# A minibinder against a mycobacterial serine/threonine protein kinase

Target kinase sequence, possibly a single domain: MWSTNDGVISAAFGLARARSAEGDRVGAVRTLDEVPPTSRHFTTARLTSAVTLLSGRSTSEVTEEQIRDAARRVEALPPTEPRVLQIRALVLGGALDWLKDNKASTNHILGFPFTSHGLRLGVEASLRSLARVAPTQRHRYTLVDMANKVRPTSTF

Starting minibinder, 92 residues: MDIFAALLLVLALLNPVDEEEGEKLAEEKKKSNPVPVEVEDEEYVGKLYFSDLGKLVVARDKKTGDIEVAGVFYDEDGEVKIFAYVKKVKRR

Structure prediction before any mutation:
Amino acid sequence: MWSTNDGVISAAFGLARARSAEGDRVGAVRTLDEVPPTSRHFTTARLTSAVTLLSGRSTSEVTEEQIRDAARRVEALPPTEPRVLQIRALVLGGALDWLKDNKASTNHILGFPFTSHGLRLGVEASLRSLARVAPTQRHRYTLVDMANKVRPTSTF
Amino acid sequence: MDIFAALLLVLALLNPVDEEEGEKLAEEKKKSNPVPVEVEDEEYVGKLYFSDLGKLVVARDKKTGDIEVAGVFYDEDGEVKIFAYVKKVKRR
Repeated sequence: MWSTNDGVISAAFGLARARSAEGDRVGAVRTLDEVPPTSRHFTTARLTSAVTLLSGRSTSEVTEEQIRDAARRVEALPPTEPRVLQIRALVLGGALDWLKDNKASTNHILGFPFTSHGLRLGVEASLRSLARVAPTQRHRYTLVDMANKVRPTSTF
Repeated sequence: MDIFAALLLVLALLNPVDEEEGEKLAEEKKKSNPVPVEVEDEEYVGKLYFSDLGKLVVARDKKTGDIEVAGVFYDEDGEVKIFAYVKKVKRR
């Protein structure tokens, strides 16, 4: 696509930023998703793509499939990337917000149904995973408290 | 409050920055998208700033009066920053 990998990747972030600035969020996401796995910027591009997808004010241009794909791409990143769990939680939380204006489905995201109930379970699970590795007891309690607030309530 | 915003406030605990660094980052985000949305839940009241490159929440803890700021964005080098700081309210 471009003549050099570093020059191509730097241009990809610049182009994504320009597309975002003109309101083409989906185009910015696509640009970042084209960064190849062999690039030293691959991890950053995947994290940035997921954040870009879910950071806009409008949800009308974002599809469920894009959200599920972003979650899978972040989850597949190496375990040495400390931001994966945090951005996974943000993606699932953003999906839950996205449902306010969009339809639920029977598809799954990270093993959870793409419904208000399923996404709440996913966010809860993410927060409990983060709590297990939290550096202090105070951080653990805060993360667990949030997980308890987001979990689905049982009904009869 | 948006679940994304509430999560950013909680995730702040995992990525603290000092107040000076945090205020620099937060001002950059406010500058790029100056029209926030008001957000509130039982514990917090504040503003959510949207950026095409990220989100920023600035919220007052209703119990303490402290201001918690949390954000996620990427910089010119493509590096994703998840950051937070707390601005404690001075009592006299």

The site on the kinase was mostly helical. The binder's first helix lay along a hydrophobic surface formed by target L90, V123, L127, L143 and M146, with Q86 and H139 at its border. The binder's sheet covered target L47, T48 and V51 and reached R17, R57 and R83. All structures here were modelled, and all binding outcomes were predicted from them rather than measured.

## The first helix and the face of the sheet

In the models, F4I+L8R appeared to compromise binding severely relative to the starting design, which served as the current lead. In the binder's first helix, F4 had rested against target L90, while L8 grazed it. The mutant could not be placed reliably. Losing the ring or putting a charge beside a hydrophobic surface could each have been responsible.

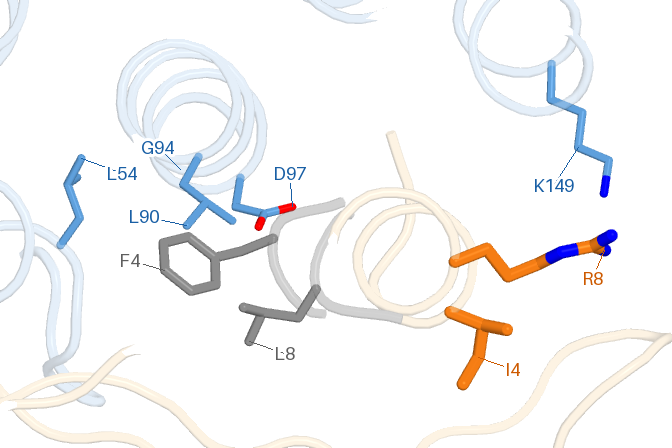
F4I+L8R overlaid on the earlier pose near target L90, G94 and D97, with old side chains gray, new ones orange and target residues blue. Only one of the repeated predictions is pictured each time, with dashes for its possible hydrogen bonds; only those that persist from model to model count as bonds in the text.

G54K, placed in the current lead, seemed strongly unfavorable to predicted binding. This glycine in the third strand had lain just within reach of target V51 and S55, and lysine left the binding mode uncertain. The position may have lacked room for a long side chain or needed glycine's backbone freedom.

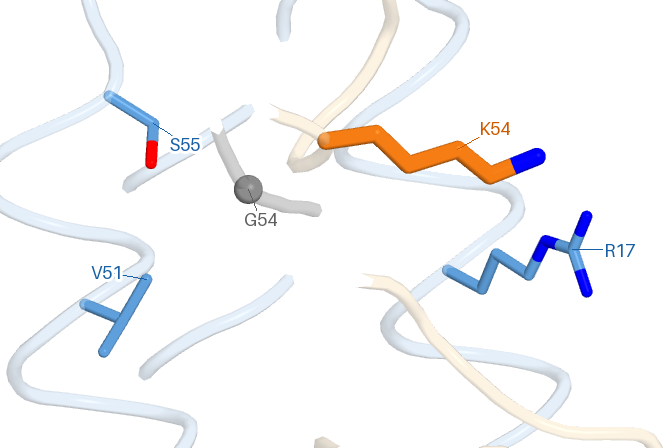
G54K beside target R17, V51 and S55.

Given K55Y+V80E, the mutant was expected to fall far short of the current lead in binding. Binder K55 had hydrogen-bonded to the backbone of target L54, and V80, in the fifth strand, had nestled against target L47 and T48. No dependable complex emerged. Burying a carboxylate was a plausible cost, though the edits were not separated.

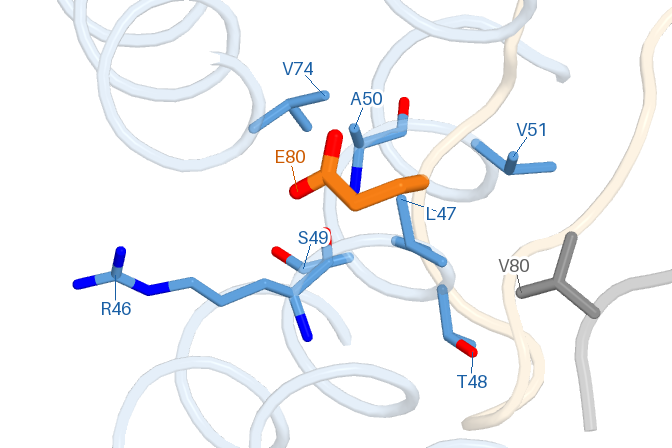
V80E overlaid on the earlier pose near target L47, T48 and V51.

By the calculations, L11V appeared to boost binding greatly, and the mutant became the current lead. Leucine in the first helix had touched target Q86 and L90. Valine kept both contacts, reached target L130 and added a backbone-mediated hydrogen bond with Q86. The shorter side chain probably let the helix seat better, although binder D2 lost its salt bridge to target K100.

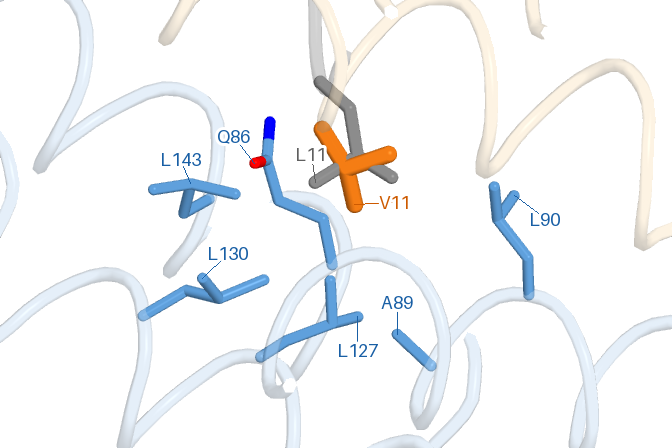
L11V among target Q86, L90 and L130.

Next door, A12I seemed highly unfavorable to modelled binding. Alanine had only brushed target Q86, and the mutant found no convincing placement. A bulky, β-branched residue may have crowded or destabilized the helix, but the contacts did not settle the cause.

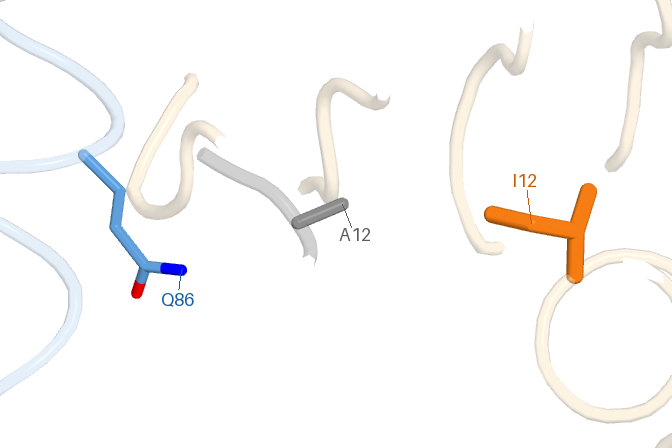
A12I overlaid on the earlier pose beside target Q86.

## The strands, loops and helix tip

With F50R+I82F, binding was expected to fall well below that of the current lead. In the second strand, F50 had lain against target G56 and R57, whereas arginine scarcely reached R57. In the fifth, F82 kept target Q86 and I87 but exchanged R83 for L90. Binder V35 also lost its hydrogen bond to target R57. The larger residue at 82 may have disturbed the sheet's fit.

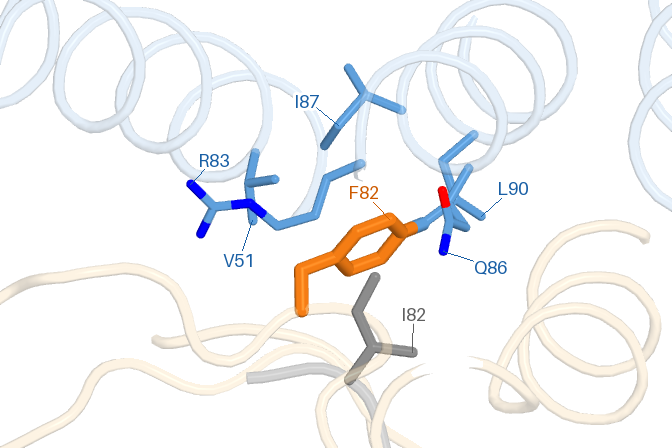
I82F near target R83, Q86, I87 and L90.

In the predictions, F50W+I82M also appeared to compromise binding heavily. The ring facing target G56 and R57 grew, and the branched side chain facing target Q86 and I87 became longer and more flexible. Either might have fitted poorly, but the complex was too uncertain to tell.

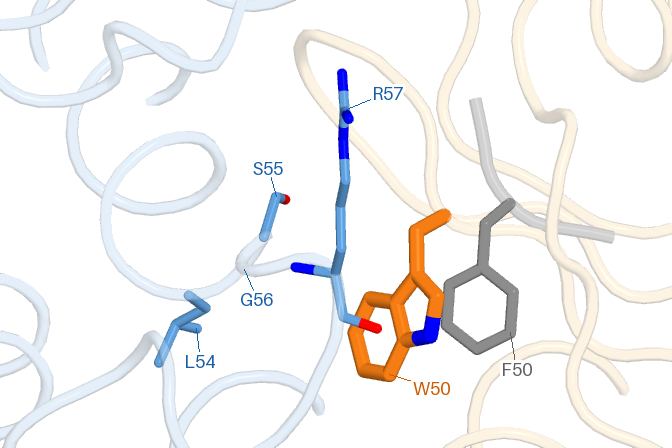
F50W beside target S55, G56 and R57.

D52P, in a binder loop, seemed inconsequential for predicted binding and was not retained. Aspartate had touched target S20 and A21. Proline stayed against A21, with backbone-mediated hydrogen bonds to target S20 and S55, suggesting that the charge was dispensable.

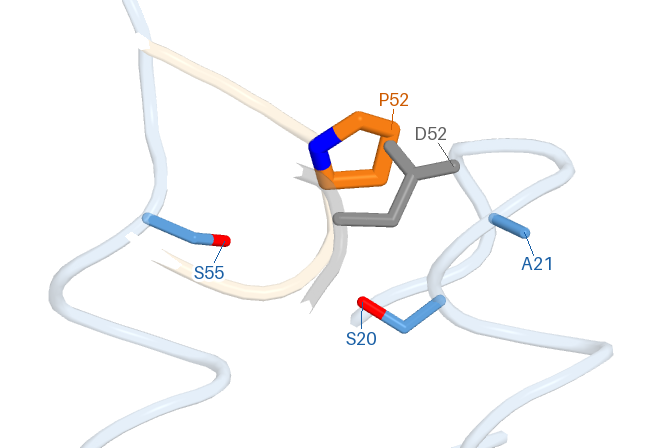
D52P with target S20, A21 and S55.

Given L13T+V37D, the mutant was expected to bind far less well than the current lead. Near the helix tip, L13 had leaned on target H139 and T142, while threonine made only a backbone-mediated bond with H139. In the first strand, position 37 lost its faint contact with target R57. The binder shifted and shed contacts elsewhere, a change attributable to neither edit alone.

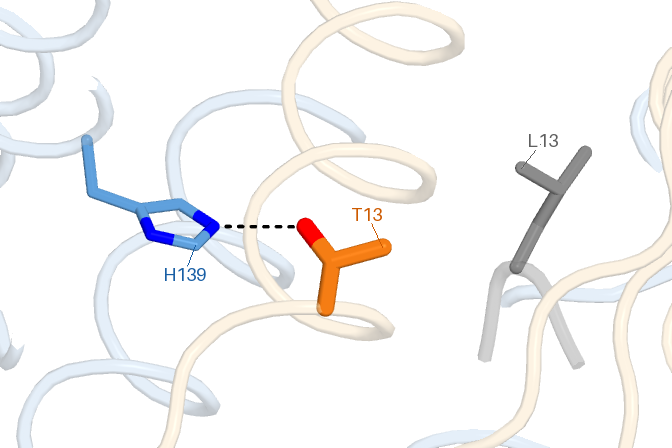
L13T near target H139, with the old binder overlaid on the new pose.

As modelled, D77R+E79D appeared neutral, and the current lead stood. Loop position 77 only skimmed target F13 with either charge. In the fifth strand, D79 gave up glutamate's hydrogen bond to target T44 but preserved the salt bridge with R83, which may have sufficed.

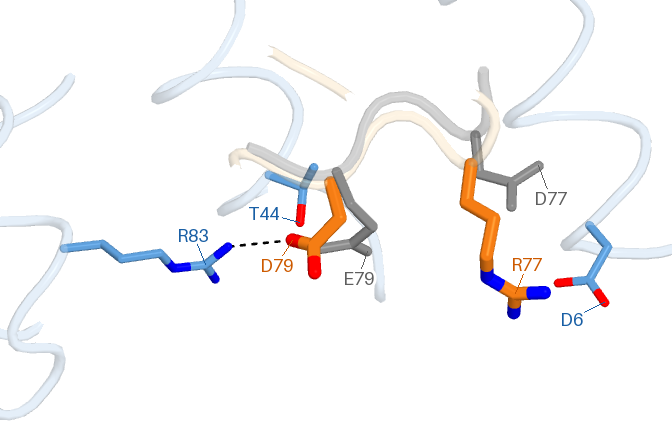
D77R+E79D near target D6, T44 and R83.

## Along the first helix and across to the fourth strand

D2F+V11F, introduced into the current lead, seemed very unfavorable to computed binding. Binder D2 had sat near the like-charged target D97, and V11 against target Q86, L90 and L130. No trustworthy pose remained. Since valine had outperformed leucine at 11, crowding by phenylalanine was a reasonable suspicion, though D2F may have contributed.

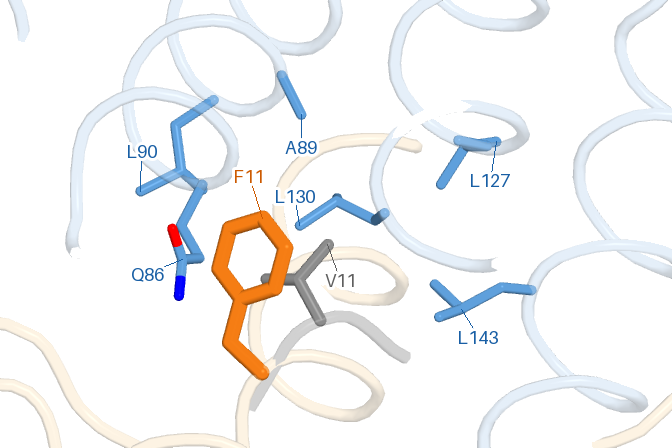
V11F among target Q86, L90, L127 and L130.

With M1W+L13Y, the mutant was expected to trail the current lead in binding by a wide margin. The binder's terminal methionine had hardly met target K100, whereas tryptophan lay against target R57 and formed hydrogen bonds with R57 and D97. Y13 held target H139 but lost T142. These contacts did not readily explain so large a decline.

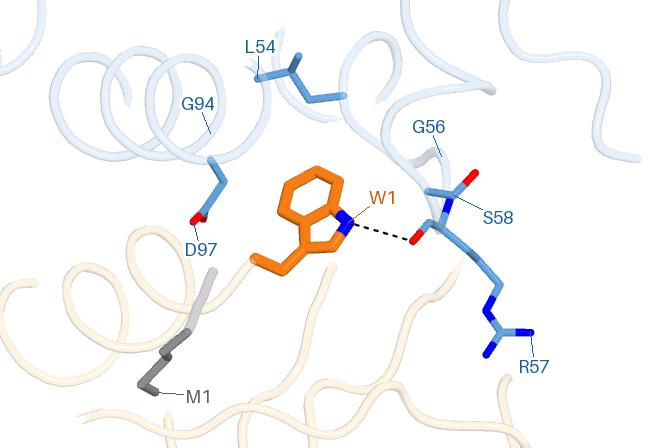
M1W near target R57 and D97, with the old binder overlaid on the new pose.

In the models, Y74F appeared to compromise binding. This fourth-strand tyrosine had contacted target R17 and T48 and hydrogen-bonded to T52. Phenylalanine touched target T48, V51 and T52 but lost both the bond and R17. Without its hydroxyl, the ring perhaps suited this partly polar patch less well.

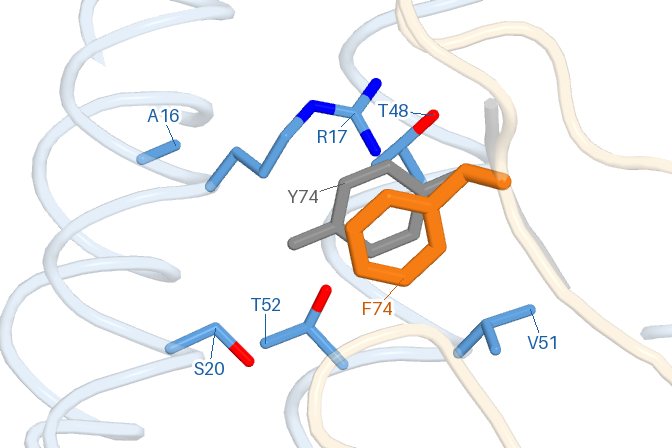
Y74F beside target R17, T48, V51 and T52.

L14T, at the end of the first helix, seemed unfavorable to predicted binding. Leucine had fitted among target Q86, L130, A134 and L143, while threonine met P135 and H139 instead. The smaller, polar residue probably left a hydrophobic hollow underfilled.

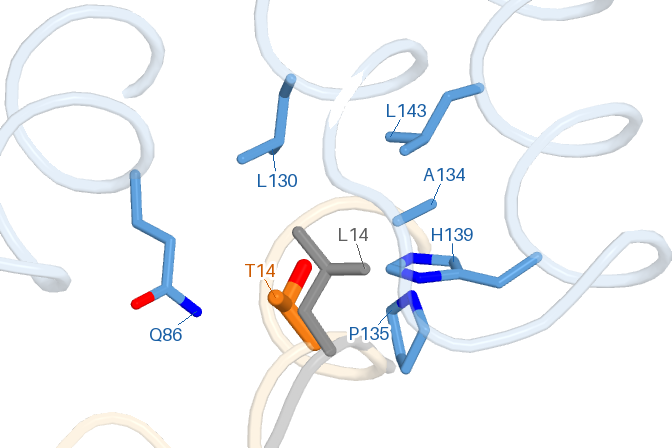
L14T among target L130, A134, P135, H139 and L143.

## The polar borders of the site

Given F50R+Y74I, the mutant was expected to surpass the current lead in binding, and both edits were carried forward. R50 lay along target R57 and formed a salt bridge with D97, absent when it had been paired with I82F. I74 touched target R17, T48 and T52, keeping the R17 contact that phenylalanine had lost. Tyrosine's hydrogen bond was apparently dispensable in this combination, though neither edit could take sole credit.

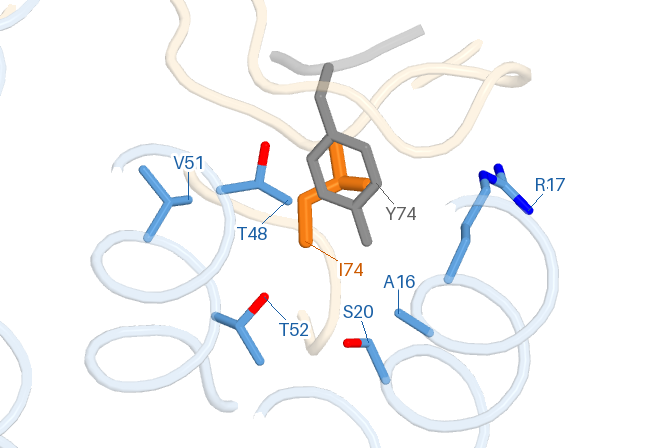
Y74I beside target R17, T48 and T52.

By the calculations, L53I+G78Y appeared neutral and was not kept. In the fifth strand, Y78 reached far beyond glycine, contacting target F13, A16, R17, L32 and T48 and hydrogen-bonding to S20 and T52. Meanwhile, binder loop position 53 withdrew from target R17, S20 and A21. Gains and losses may have cancelled.

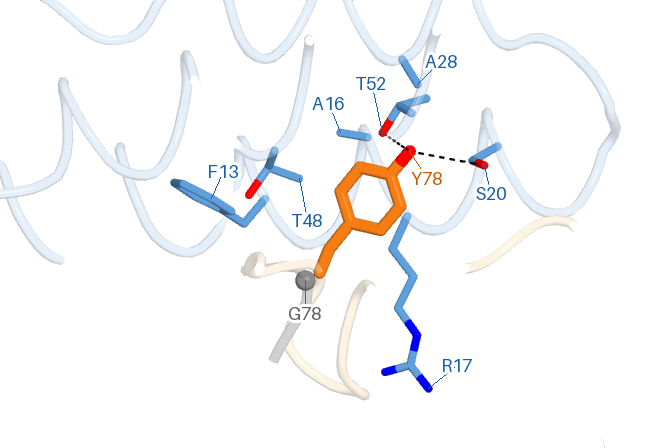
G78Y among target F13, R17, S20, T48 and T52.

L13S+K29F seemed favorable to predicted binding, and the mutant became the current lead. Serine replaced leucine's packing against target H139 with a backbone-mediated hydrogen bond, while position 29, in the second helix, made no lasting target contact before or after. Binder L14 gained target L143, and binder V80 gained target I87. A subtle reseating was possible, but the bond alone was no explanation, since L13T+V37D had formed it too.

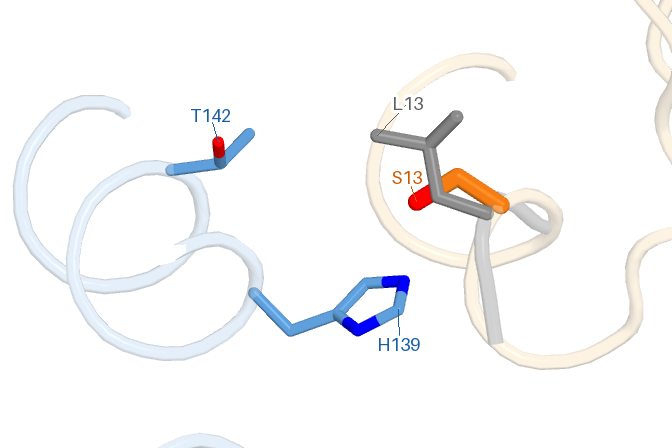
L13S near target H139 and T142.

With A6T, the mutant was expected to roughly equal the current lead in binding, and the edit was not retained. Both side chains at this first-helix position rested on target M146, so the added hydroxyl and methyl apparently found little to do.

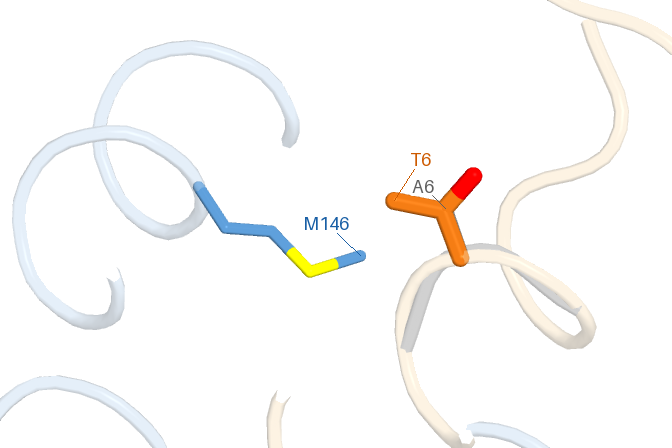
A6T beside target M146.

## The whole interface

The best design in the series carried L11V+L13S+K29F+F50R+Y74I. It was predicted to bind far better than the start, and its interface was modelled with confidence.

Its sequence: MDIFAALLLVVASLNPVDEEEGEKLAEEFKKSNPVPVEVEDEEYVGKLYRSDLGKLVVARDKKTGDIEVAGVFIDEDGEVKIFAYVKKVKRR

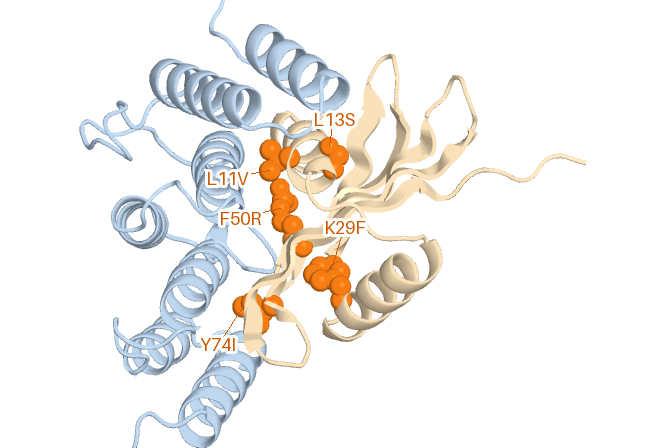
The whole final complex, with the target pale blue, the binder pale orange and side chains that differ from the start as orange spheres.

The predictions favored a first helix with a closely fitted hydrophobic face. Binder I3, F4, L7, V10, V11 and L14 covered the surface around target L90, L130, L143 and M146. Size mattered in both directions: position 11 did best with compact valine, while 14 preferred leucine to threonine. Position 13, beside target H139, could be small and polar, at least as serine alongside F29.

On the sheet, the favored design placed branched hydrophobic residues at 72, 74, 80 and 82 over target T48, V51 and I87. It kept glycine at 54 and, together with I74, used arginine at 50 to pair with target D97.

The predictions argued against lysine at 54, isoleucine at 12 and phenylalanine at 74. Less certainly, because the edits came in pairs, they disfavored charges at 8 and 80 and aromatic bulk at 11 and 82. Extra contacts at the rim did not by themselves ensure better predicted binding, which seemed to depend more on helix and sheet sitting well together.